# Minibinder mutations against a Single Cache domain-containing protein

The target was a Single Cache domain-containing protein from Alphaproteobacteria.

Target sequence: MEVYMNYLKIFFFSIFLISFMSKSISKDFGTEEEAKNMLNRAVNLINYDKAYALNIFTERTGGFNFKDLYPFCADDSGILTGHPFNVGFDLLDFIDSDGKNVGEEFLKVAKVGKINKVTFKITYPLDTIKKKDKEYIKTALVTKVSDQICAVGYHNN

Starting binder sequence: MTRKEYYLNLLQEVREAVQDPESKGYSLDELEHMLKAAVEDVKKEESFSPETKEFLLKKIEEVYKKLQEVMKEQ

In silico complex, binder last:
């Protein structure tokens, strides 16, 4: 009786832990379709009121903070004009770990009325909860609206 | 377009997507997030009269109730 109950407790803990980890992983990142929806909404807001839109993107309001997704915009020279963290950053200084000039690719592919993709590598600062540095492959959906180059990035699998 | 019209257009897009989320490419979680954000944005909007806020918040609530019914059926 006592030995059987100990094995049962160990078995339940293992199952619970596996289920918990799977659920957390599947809900952390937005999908490509969710990123596209957010980019389209961001374009509509820029077309409505550019200054208002850029402030909304920077303050992460307006529903532009779903999962890990956020829009950002730069001017034609590549200077970020709306971004949750990095307004004023020069995209041409963004070189990924493979030596790709990611900002140069953004400027190159940004076109009015089209959504193009730029894929790049990124390493996040260690999250104190996760306690890991990890390299991810991200894809940015990139377009141009008004005088702004706007994008929403999502994590590749 | 006015700020009020911007929100009414947003709500119409959400309303249409709630009726057929698969064909519109929206997840139900996206739609819920958009409605919750719209509530906060409308409450904070200093250019709106109290009457405009009440009108828009009631419209958002109507769409949210429909979304909740669809989410229960999932």
């Amino acid at each position: 009786m006592e030995v059987y109950m100990n094995y049962l407790k160990i078995f339940f803990f293992s199952i619970f832990l596996i289920s918990f980890m799977s659920k957390s992983i599947s809900k952390d990142f937005g999908t490509e379709e969710e990123a596209k929806n957010m980019l389209n909404r961001a374009v509509n807001l820029i077309n409505y009121d550019k200054a208002y839109a850029l402030n909304i993107f920077t303050e992460r309001t307006g529903g532009f903070n779903f999962k890990d997704l956020y829009p950002f915009c730069a001017d034609d020279s590549g200077i970020l004009t709306g971004h949750p963290f990095n307004v004023g950053f020069d995209l041409l200084d963004f070189i990924d770990s493979d030596g790709k000039n990611v900002g140069e690719e953004f400027l190159k592919v940004a076109k009015v009325g089209k959504i193009n993709k730029v894929t790049f590598k990124i390493t996040y600062p260690l999250d104190t909860i996760k306690k890991k540095d990890k390299e991810y492959i991200k894809t940015a959906l990139v377009t141009k609206v008004s005088d702004q180059i706007c994008a929403v990035g999502y994590h590749n699998n | 377009m006015t700020r009020k019209e911007y929100y009414l257009n947003l709500l119409q897009e959400v309303r249409e997507a709630v009726q057929d989320p698969e064909s519109k490419g929206y997840s139900l979680d996206e739609l819920e997030h958009m409605l919750k954000a719209a509530v906060e944005d409308v409450k904070k909007e200093e250019s709106f009269s109290p009457e405009t806020k009440e009108f828009l918040l009631k419209k958002i609530e109507e769409v949210y109730k429909k979304l909740q019914e669809v989410m229960k059926e999932q």

All structures and binding outcomes described here were computed by a model, and none was measured.

Trial 1. The starting binder received Y26→F, D29→V and E45→A. Predicted binding was much weaker, and this parent was kept. Binder Y26 had packed against target N37, D29 in helix 2 had rested on target F66, and loop residue E45 had grazed target Y52. The mutations removed a hydroxyl and two carboxylates, but the variant could not be placed reliably, so the loss could not be traced to any one of them.

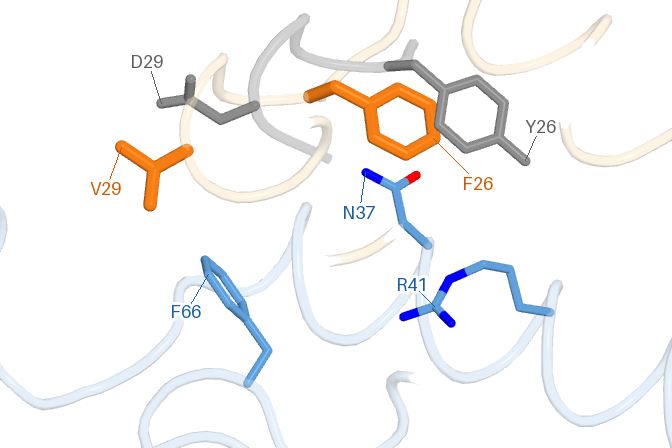
Y26→F and D29→V with target N37, R41 and F66, showing old side chains in gray, new ones in orange and target residues in blue. Throughout, dashed lines are the polar contacts of just the one model drawn; a bond that most other predictions lack is treated as absent in the text.

Trial 2. With T2→S and R3→E, the design was expected to be a much weaker binder and was dropped. R3, in binder helix 1, had hydrogen-bonded to target Y48, packed against target Y48 and Y52, and formed a salt bridge with target D49. Glutamate lost these interactions and put a negative charge beside D49. Binder S2 gave up only a marginal contact with Y48, making the charge reversal the likelier cause.

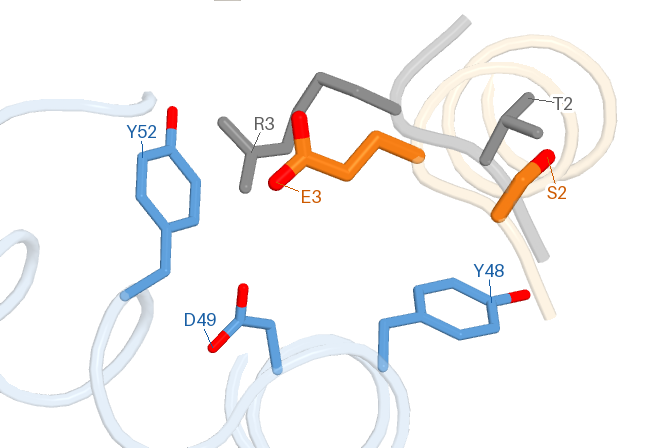
R3→E and T2→S with target Y48, D49 and Y52.

Trial 3. Y26→M and E30→K made predicted binding much weaker, and neither was retained. Binder E30, in helix 2, lay near the like-charged target E34, so lysine might have seemed a better match. However, E30 also packed against target E34 and F66 and hydrogen-bonded to target N37, on which the binder's Y26 ring rested. Disrupting these contacts may have outweighed any electrostatic benefit, although the variant had no dependable pose to inspect.

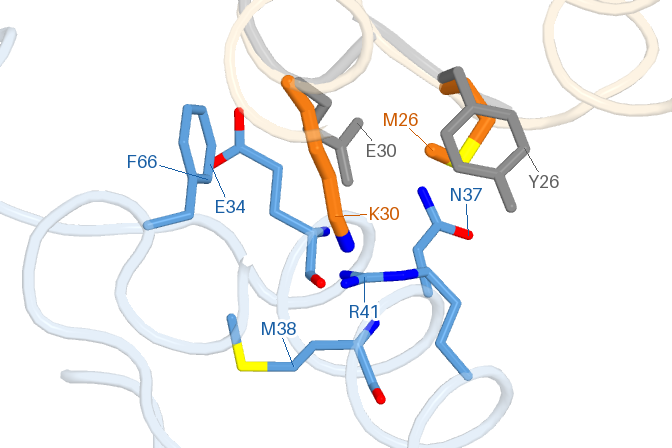
E30→K and Y26→M, overlaid on the parent's pose, with target E34, N37, M38, R41 and F66.

Trial 4. G25→K and M71→K gave stronger predicted binding, and the variant became the parent. Binder position 25, in the loop before helix 2, kept its hydrogen bond to target N37, since that bond used the backbone. Neighboring Y26 gained packing against target R41, while binder position 71 in helix 3 had no persistent target contact in either form. Replacing a flexible glycine may have settled the loop, but the two mutations were not tested separately.

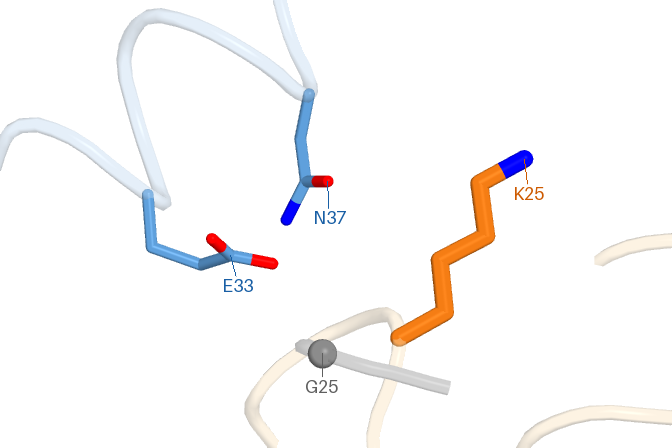
G25→K with target E33 and N37.

Trial 5. The variant carrying R3→K and D29→N was expected to be a much weaker binder, so it was set aside. No reliable pose emerged. Lysine preserved the charge that binder R3 presented to target D49, but lacked the flat guanidinium group suited to hydrogen bonding and packing around target Y48 and Y52. Asparagine neutralized the binder side chain lying on target F66, and this trial alone could not separate the two effects.

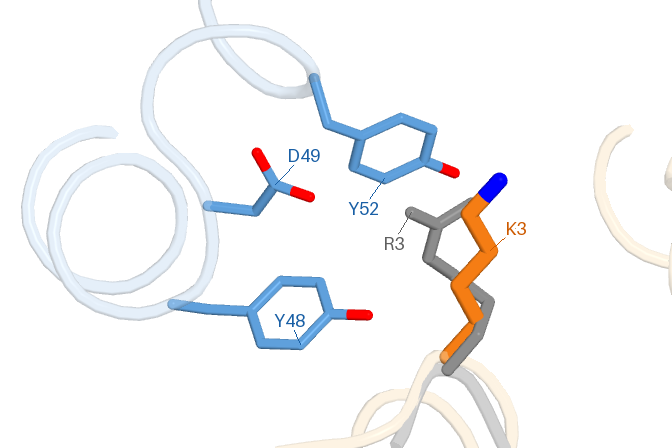
R3→K, overlaid on the parent's pose, with target Y48, D49 and Y52.

Trial 6. Y6→F, H33→N and D41→E were introduced together. Predicted binding was much weaker, and the parent stayed. Binder Y6, in helix 1, had packed against target L45 and Y48. In helix 2, H33 had lain against target G63, N65 and F66 and hydrogen-bonded to N65, while D41 had bonded to the backbone of target G62. The variant adopted a different pose in which none of the new residues held a lasting contact, suggesting that even chemically similar replacements could upset this fit.

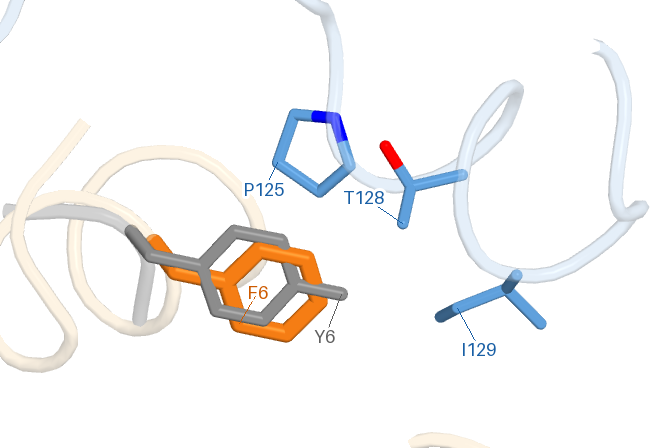
Y6→F, with the parent overlaid on the variant's pose, and target P125, T128 and I129.

Trial 7. After M1→Y and H33→F, predicted binding was much weaker, and both were discarded. Binder F33 still packed against target G63, N65 and F66, but its ring had no nitrogen to hydrogen-bond with N65. At the N-terminus, Y1 packed on target Y48 as methionine had. Binder N9 gained a hydrogen bond to Y48, but R3 lost its bonds and packing with that residue. Either region could have accounted for the decline.

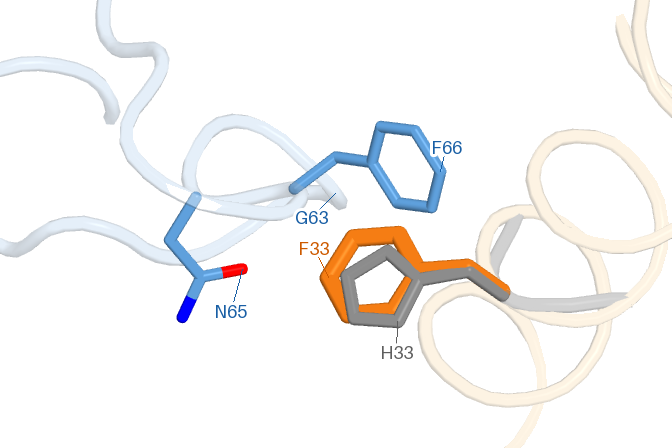
H33→F, with the parent overlaid on the variant's pose, and target G63, N65 and F66.

Trial 8. M1→L with Y7→S yielded a design expected to be a much weaker binder, and it was not pursued. Binder M1 had packed against target Y48, and Y7 in helix 1 had hydrogen-bonded to target Y52. Leucine preserved hydrophobic character, whereas serine removed an entire ring and probably could not reach as far. The model found no trustworthy placement with which to check this interpretation.

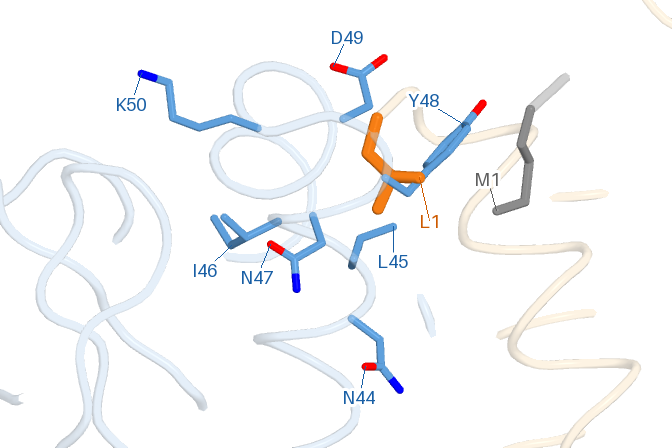
M1→L, overlaid on the parent's pose, with target N44, L45, I46, N47, Y48, D49 and K50.

Trial 9. K25→R and H33→R left predicted binding much weaker, with the parent unchanged. The variant's position on the target was uncertain. Binder residue 25 bonded to target N37 through its backbone, which arginine could in principle still do. At position 33, a long, charged side chain replaced the compact ring fitted against target G63, N65 and F66, which seemed the more disruptive change.

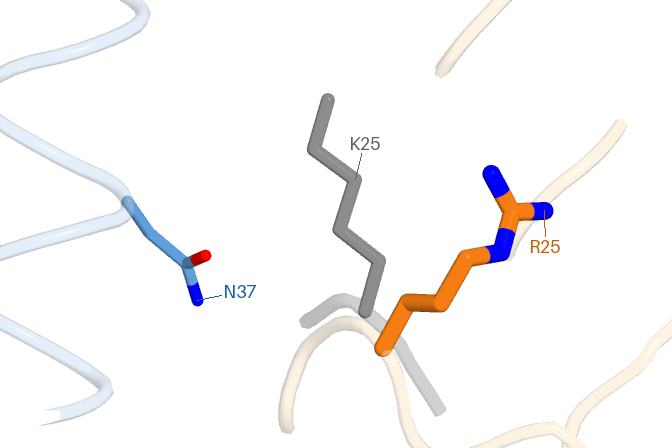
K25→R, overlaid on the parent's pose, with target N37.

Trial 10. The combination of E30→R, H33→K and D41→S was expected to be a much weaker binder and was rejected. All three lay in binder helix 2, where the original residues hydrogen-bonded to target N37, N65 and the G62 backbone, respectively. The mutations changed the reach of each side chain and made this face considerably more positive. Without a credible pose, their contributions remained unresolved.

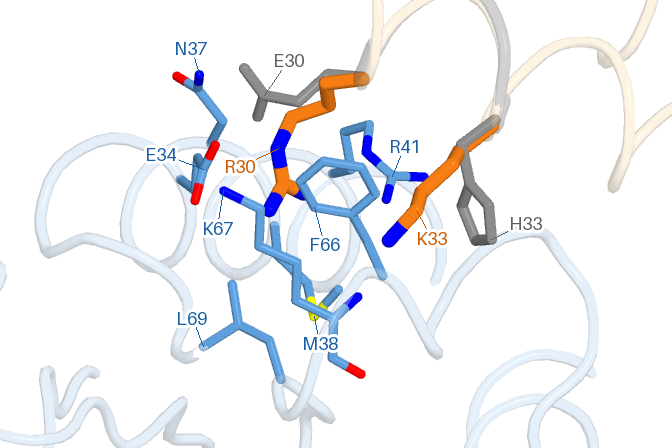
E30→R and H33→K, overlaid on the parent's pose, with target E34, N37, M38, R41, F66, K67 and L69.

Trial 11. Predicted binding was much weaker with T2→I and H33→N, and neither was carried forward. The pose shifted, and neither new residue kept a stable target contact. Binder M1 also lost its packing on target Y48, and R3 its hydrogen bonds to it. As in trial 6, asparagine did not reproduce the histidine's contacts with target G63, N65 and F66, suggesting that hydrogen-bonding ability without the ring was insufficient.

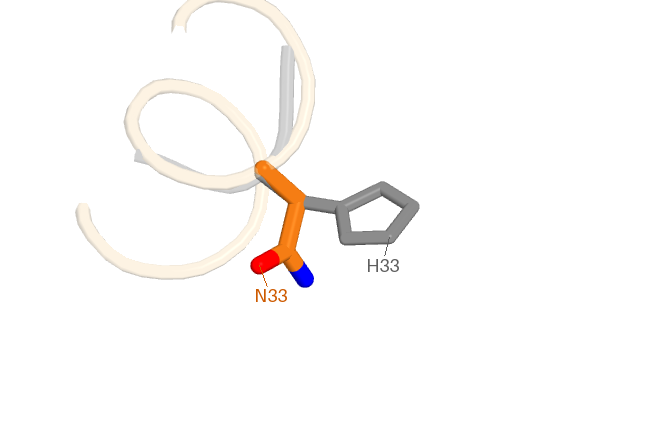
H33→N, with the parent overlaid on the variant's pose and no target residue near enough to draw.

Trial 12. R3→N and K25→R produced much weaker predicted binding, so the parent was retained. No pose could be assigned with confidence. Asparagine at binder position 3 was too short to mimic arginine along target Y48 and Y52, and had no charge to pair with target D49. This was a plausible cause, although K25→R, at the loop position bonded to target N37, had also been present in trial 9 and could not be excluded.

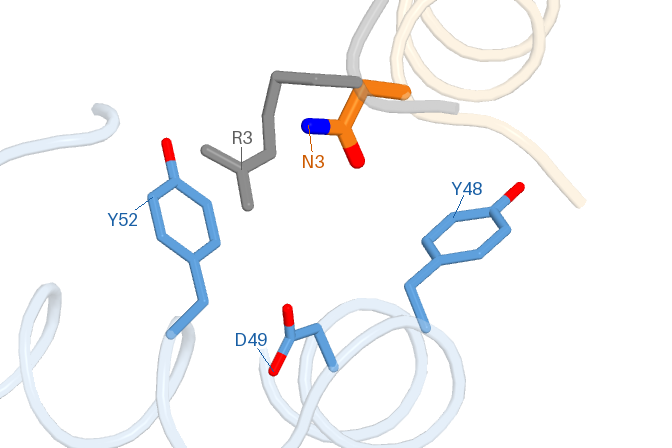
R3→N with target Y48, D49 and Y52.

Trial 13. R15→K, K36→E and F48→L left predicted binding about the same and were not adopted. These binder positions, in helix 1, helix 2 and the following loop, made no sustained target contact before or after mutation. Elsewhere, the hydrogen bond from binder Y7 to target Y52 disappeared, suggesting that it contributed little.

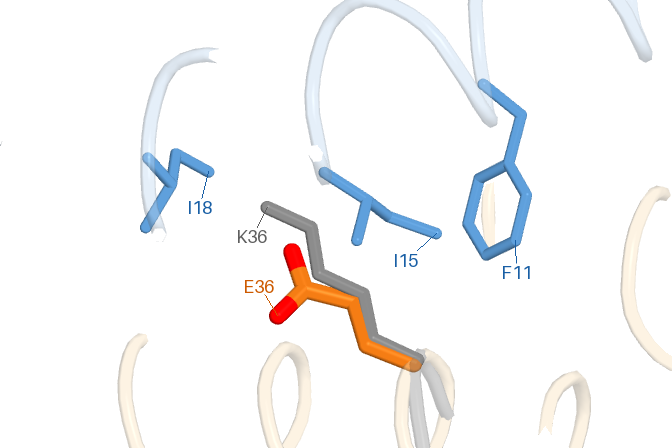
K36→E, with the parent overlaid on the variant's pose, and target F11, I15 and I18.

Trial 14. With Y7→F and K66→M, the design was expected to be a stronger binder, and it replaced the parent. Binder F7 lacked the hydroxyl that had bonded to target Y52 and now only brushed that residue. Binder position 66, in helix 3, had no regular target contact as lysine or methionine. The contacts did not explain the gain, but comparison with serine in trial 8 suggested that the ring at position 7 mattered more than the hydroxyl.

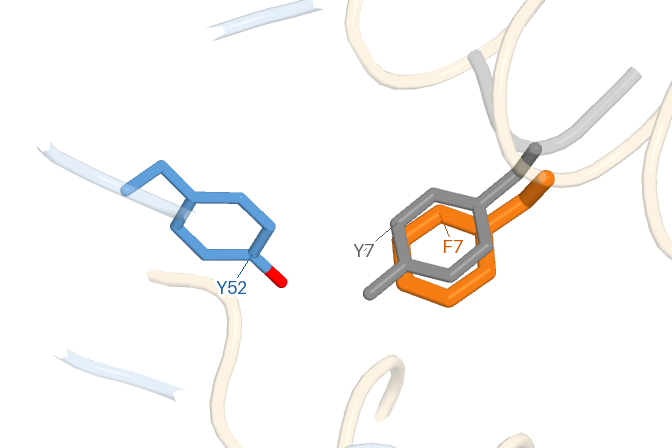
Y7→F with target Y52.

Trial 15. M1→L and D29→N caused essentially no change in predicted binding, and the parent was kept. Binder L1 still packed against target Y48, and N29 against target F66, so similarly sized side chains appeared adequate at both sites. This tolerance pointed toward R3→K in trial 5 and Y7→S in trial 8 as the damaging mutations, although those trials used an earlier parent.

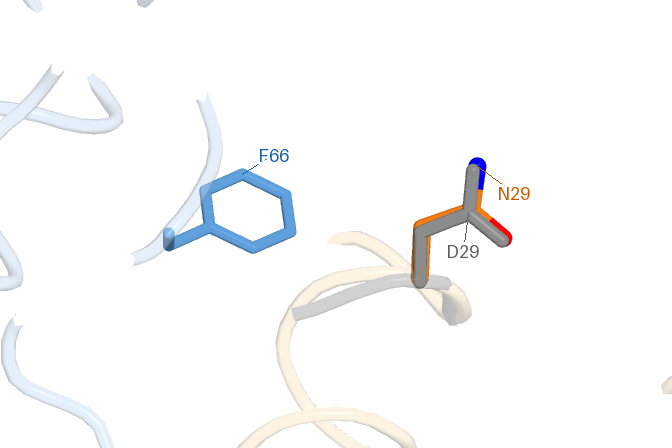
D29→N with target F66.

Trial 16. Y6→W, P50→E and F55→E were combined. Predicted binding was stronger, and all three passed into the new parent. Binder W6 preserved the tyrosine's packing against target L45 and Y48 and extended it to target N44, consistent with the larger indole covering more of this helical surface. Binder positions 50 and 55, in helix 3, had no consistent target contact before or after. Tryptophan offered the most direct explanation, but effects of the glutamates on the binder's fold remained possible.

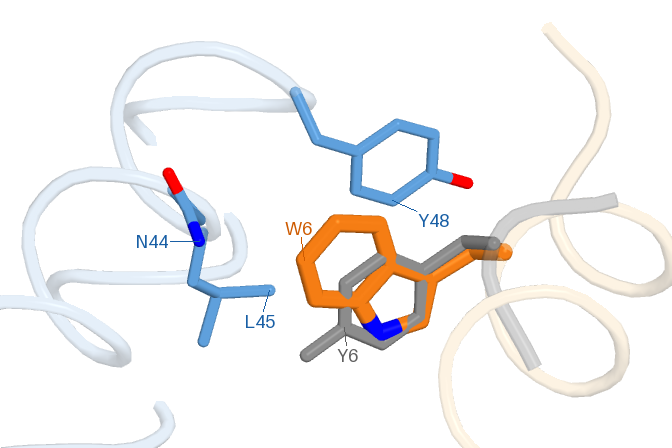
Y6→W with target N44, L45 and Y48.

Trial 17. R3→K paired with A37→I was expected to be a much weaker binder and was abandoned. The model could not position it reliably. Binder A37, in helix 2, had packed against target G62, where a branched isoleucine may have been too bulky. The repeat of the trial 5 result with R3→K also suggested that positive charge alone could not replace arginine at target Y48, D49 and Y52.

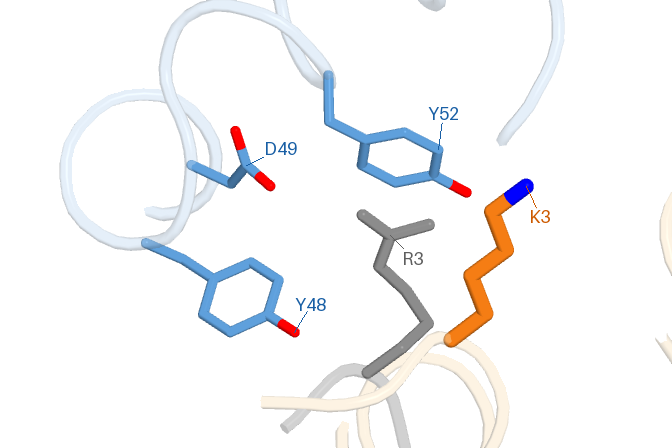
R3→K with target Y48, D49 and Y52.

Trial 18. M1→D, Y26→H and D41→N resulted in weaker predicted binding and were not kept. Binder N41 retained the bond to the target G62 backbone and added one to target T61. However, D1 lost the packing on target Y48, and the smaller H26 contacted target N37 but no longer R41. In the shifted pose, binder E5 and W6 gained packing on target Y48 and F64, respectively, and N9 bonded to target N44. These additions apparently did not offset the losses, which included binder R3's bonds and packing with Y48.

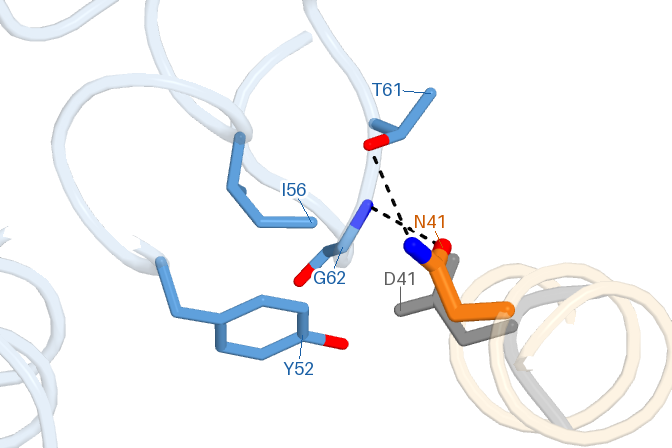
D41→N with target Y52, I56, T61 and G62.

Trial 19. With H33→K and A37→N, predicted binding was much weaker, and the parent remained in place. Both mutations altered the face of binder helix 2 that met the target loop containing G62, G63, N65 and F66. Lysine removed the histidine ring, and asparagine put a larger, polar group where alanine had met G62. Either could have spoiled the close fit, but the pose was too uncertain to tell.

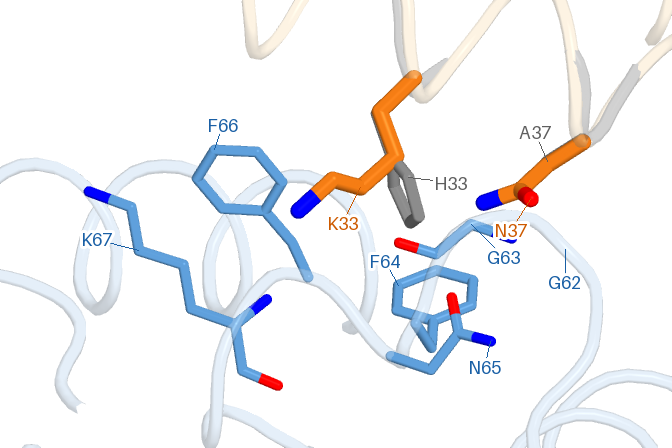
H33→K and A37→N, overlaid on the parent's pose, with target G62, G63, F64, N65, F66 and K67.

The best design came from trial 16 and carried Y6→W, Y7→F, G25→K, P50→E, F55→E, K66→M and M71→K. It was expected to be a much stronger binder than the starting design, and its interface was modelled with confidence.

Final binder sequence: MTRKEWFLNLLQEVREAVQDPESKKYSLDELEHMLKAAVEDVKKEESFSEETKEELLKKIEEVYKMLQEVKKEQ

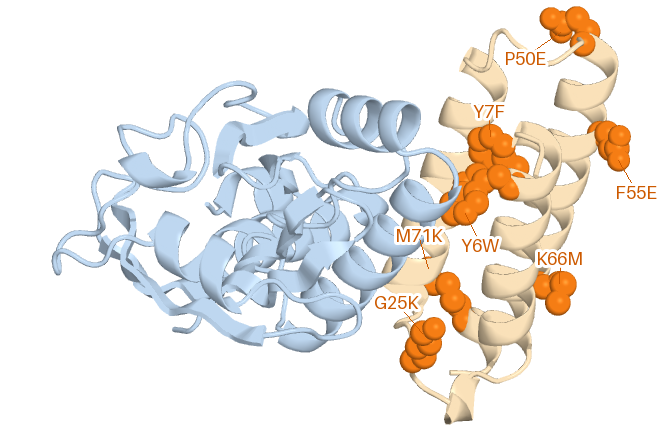
The final complex, with the target in pale blue, the binder in pale orange and side chains that differ from the start as orange spheres.

Although mutations were always tested in combination, the predictions favored a recognizable set of side chains. Near the binder's N-terminus, they favored arginine at position 3 to engage target Y48, D49 and Y52, and tryptophan at 6 to cover target N44, L45 and Y48. Methionine or leucine suited position 1, and a ring without a hydroxyl sufficed at 7. In the binder's loop, the preferred design used the K25 backbone to bond to target N37, and Y26 to pack on target N37 and R41.

Along binder helix 2, the predictions favored histidine at 33, which combined packing against the target loop with a hydrogen bond to target N65. They also favored keeping E30 for target N37 and F66, and a small alanine at 37 against target G62. Aspartate or asparagine served at 29 against target F66, and either could bond to the G62 backbone from 41, although only aspartate was carried forward. Binder M34 packed on target R41 and was never varied.

The mutations to avoid, on these predictions, were replacement of binder R3 or H33, even by similar residues, and probably also a positive charge at 30, added bulk at 37, serine at 7 or aspartate at 1.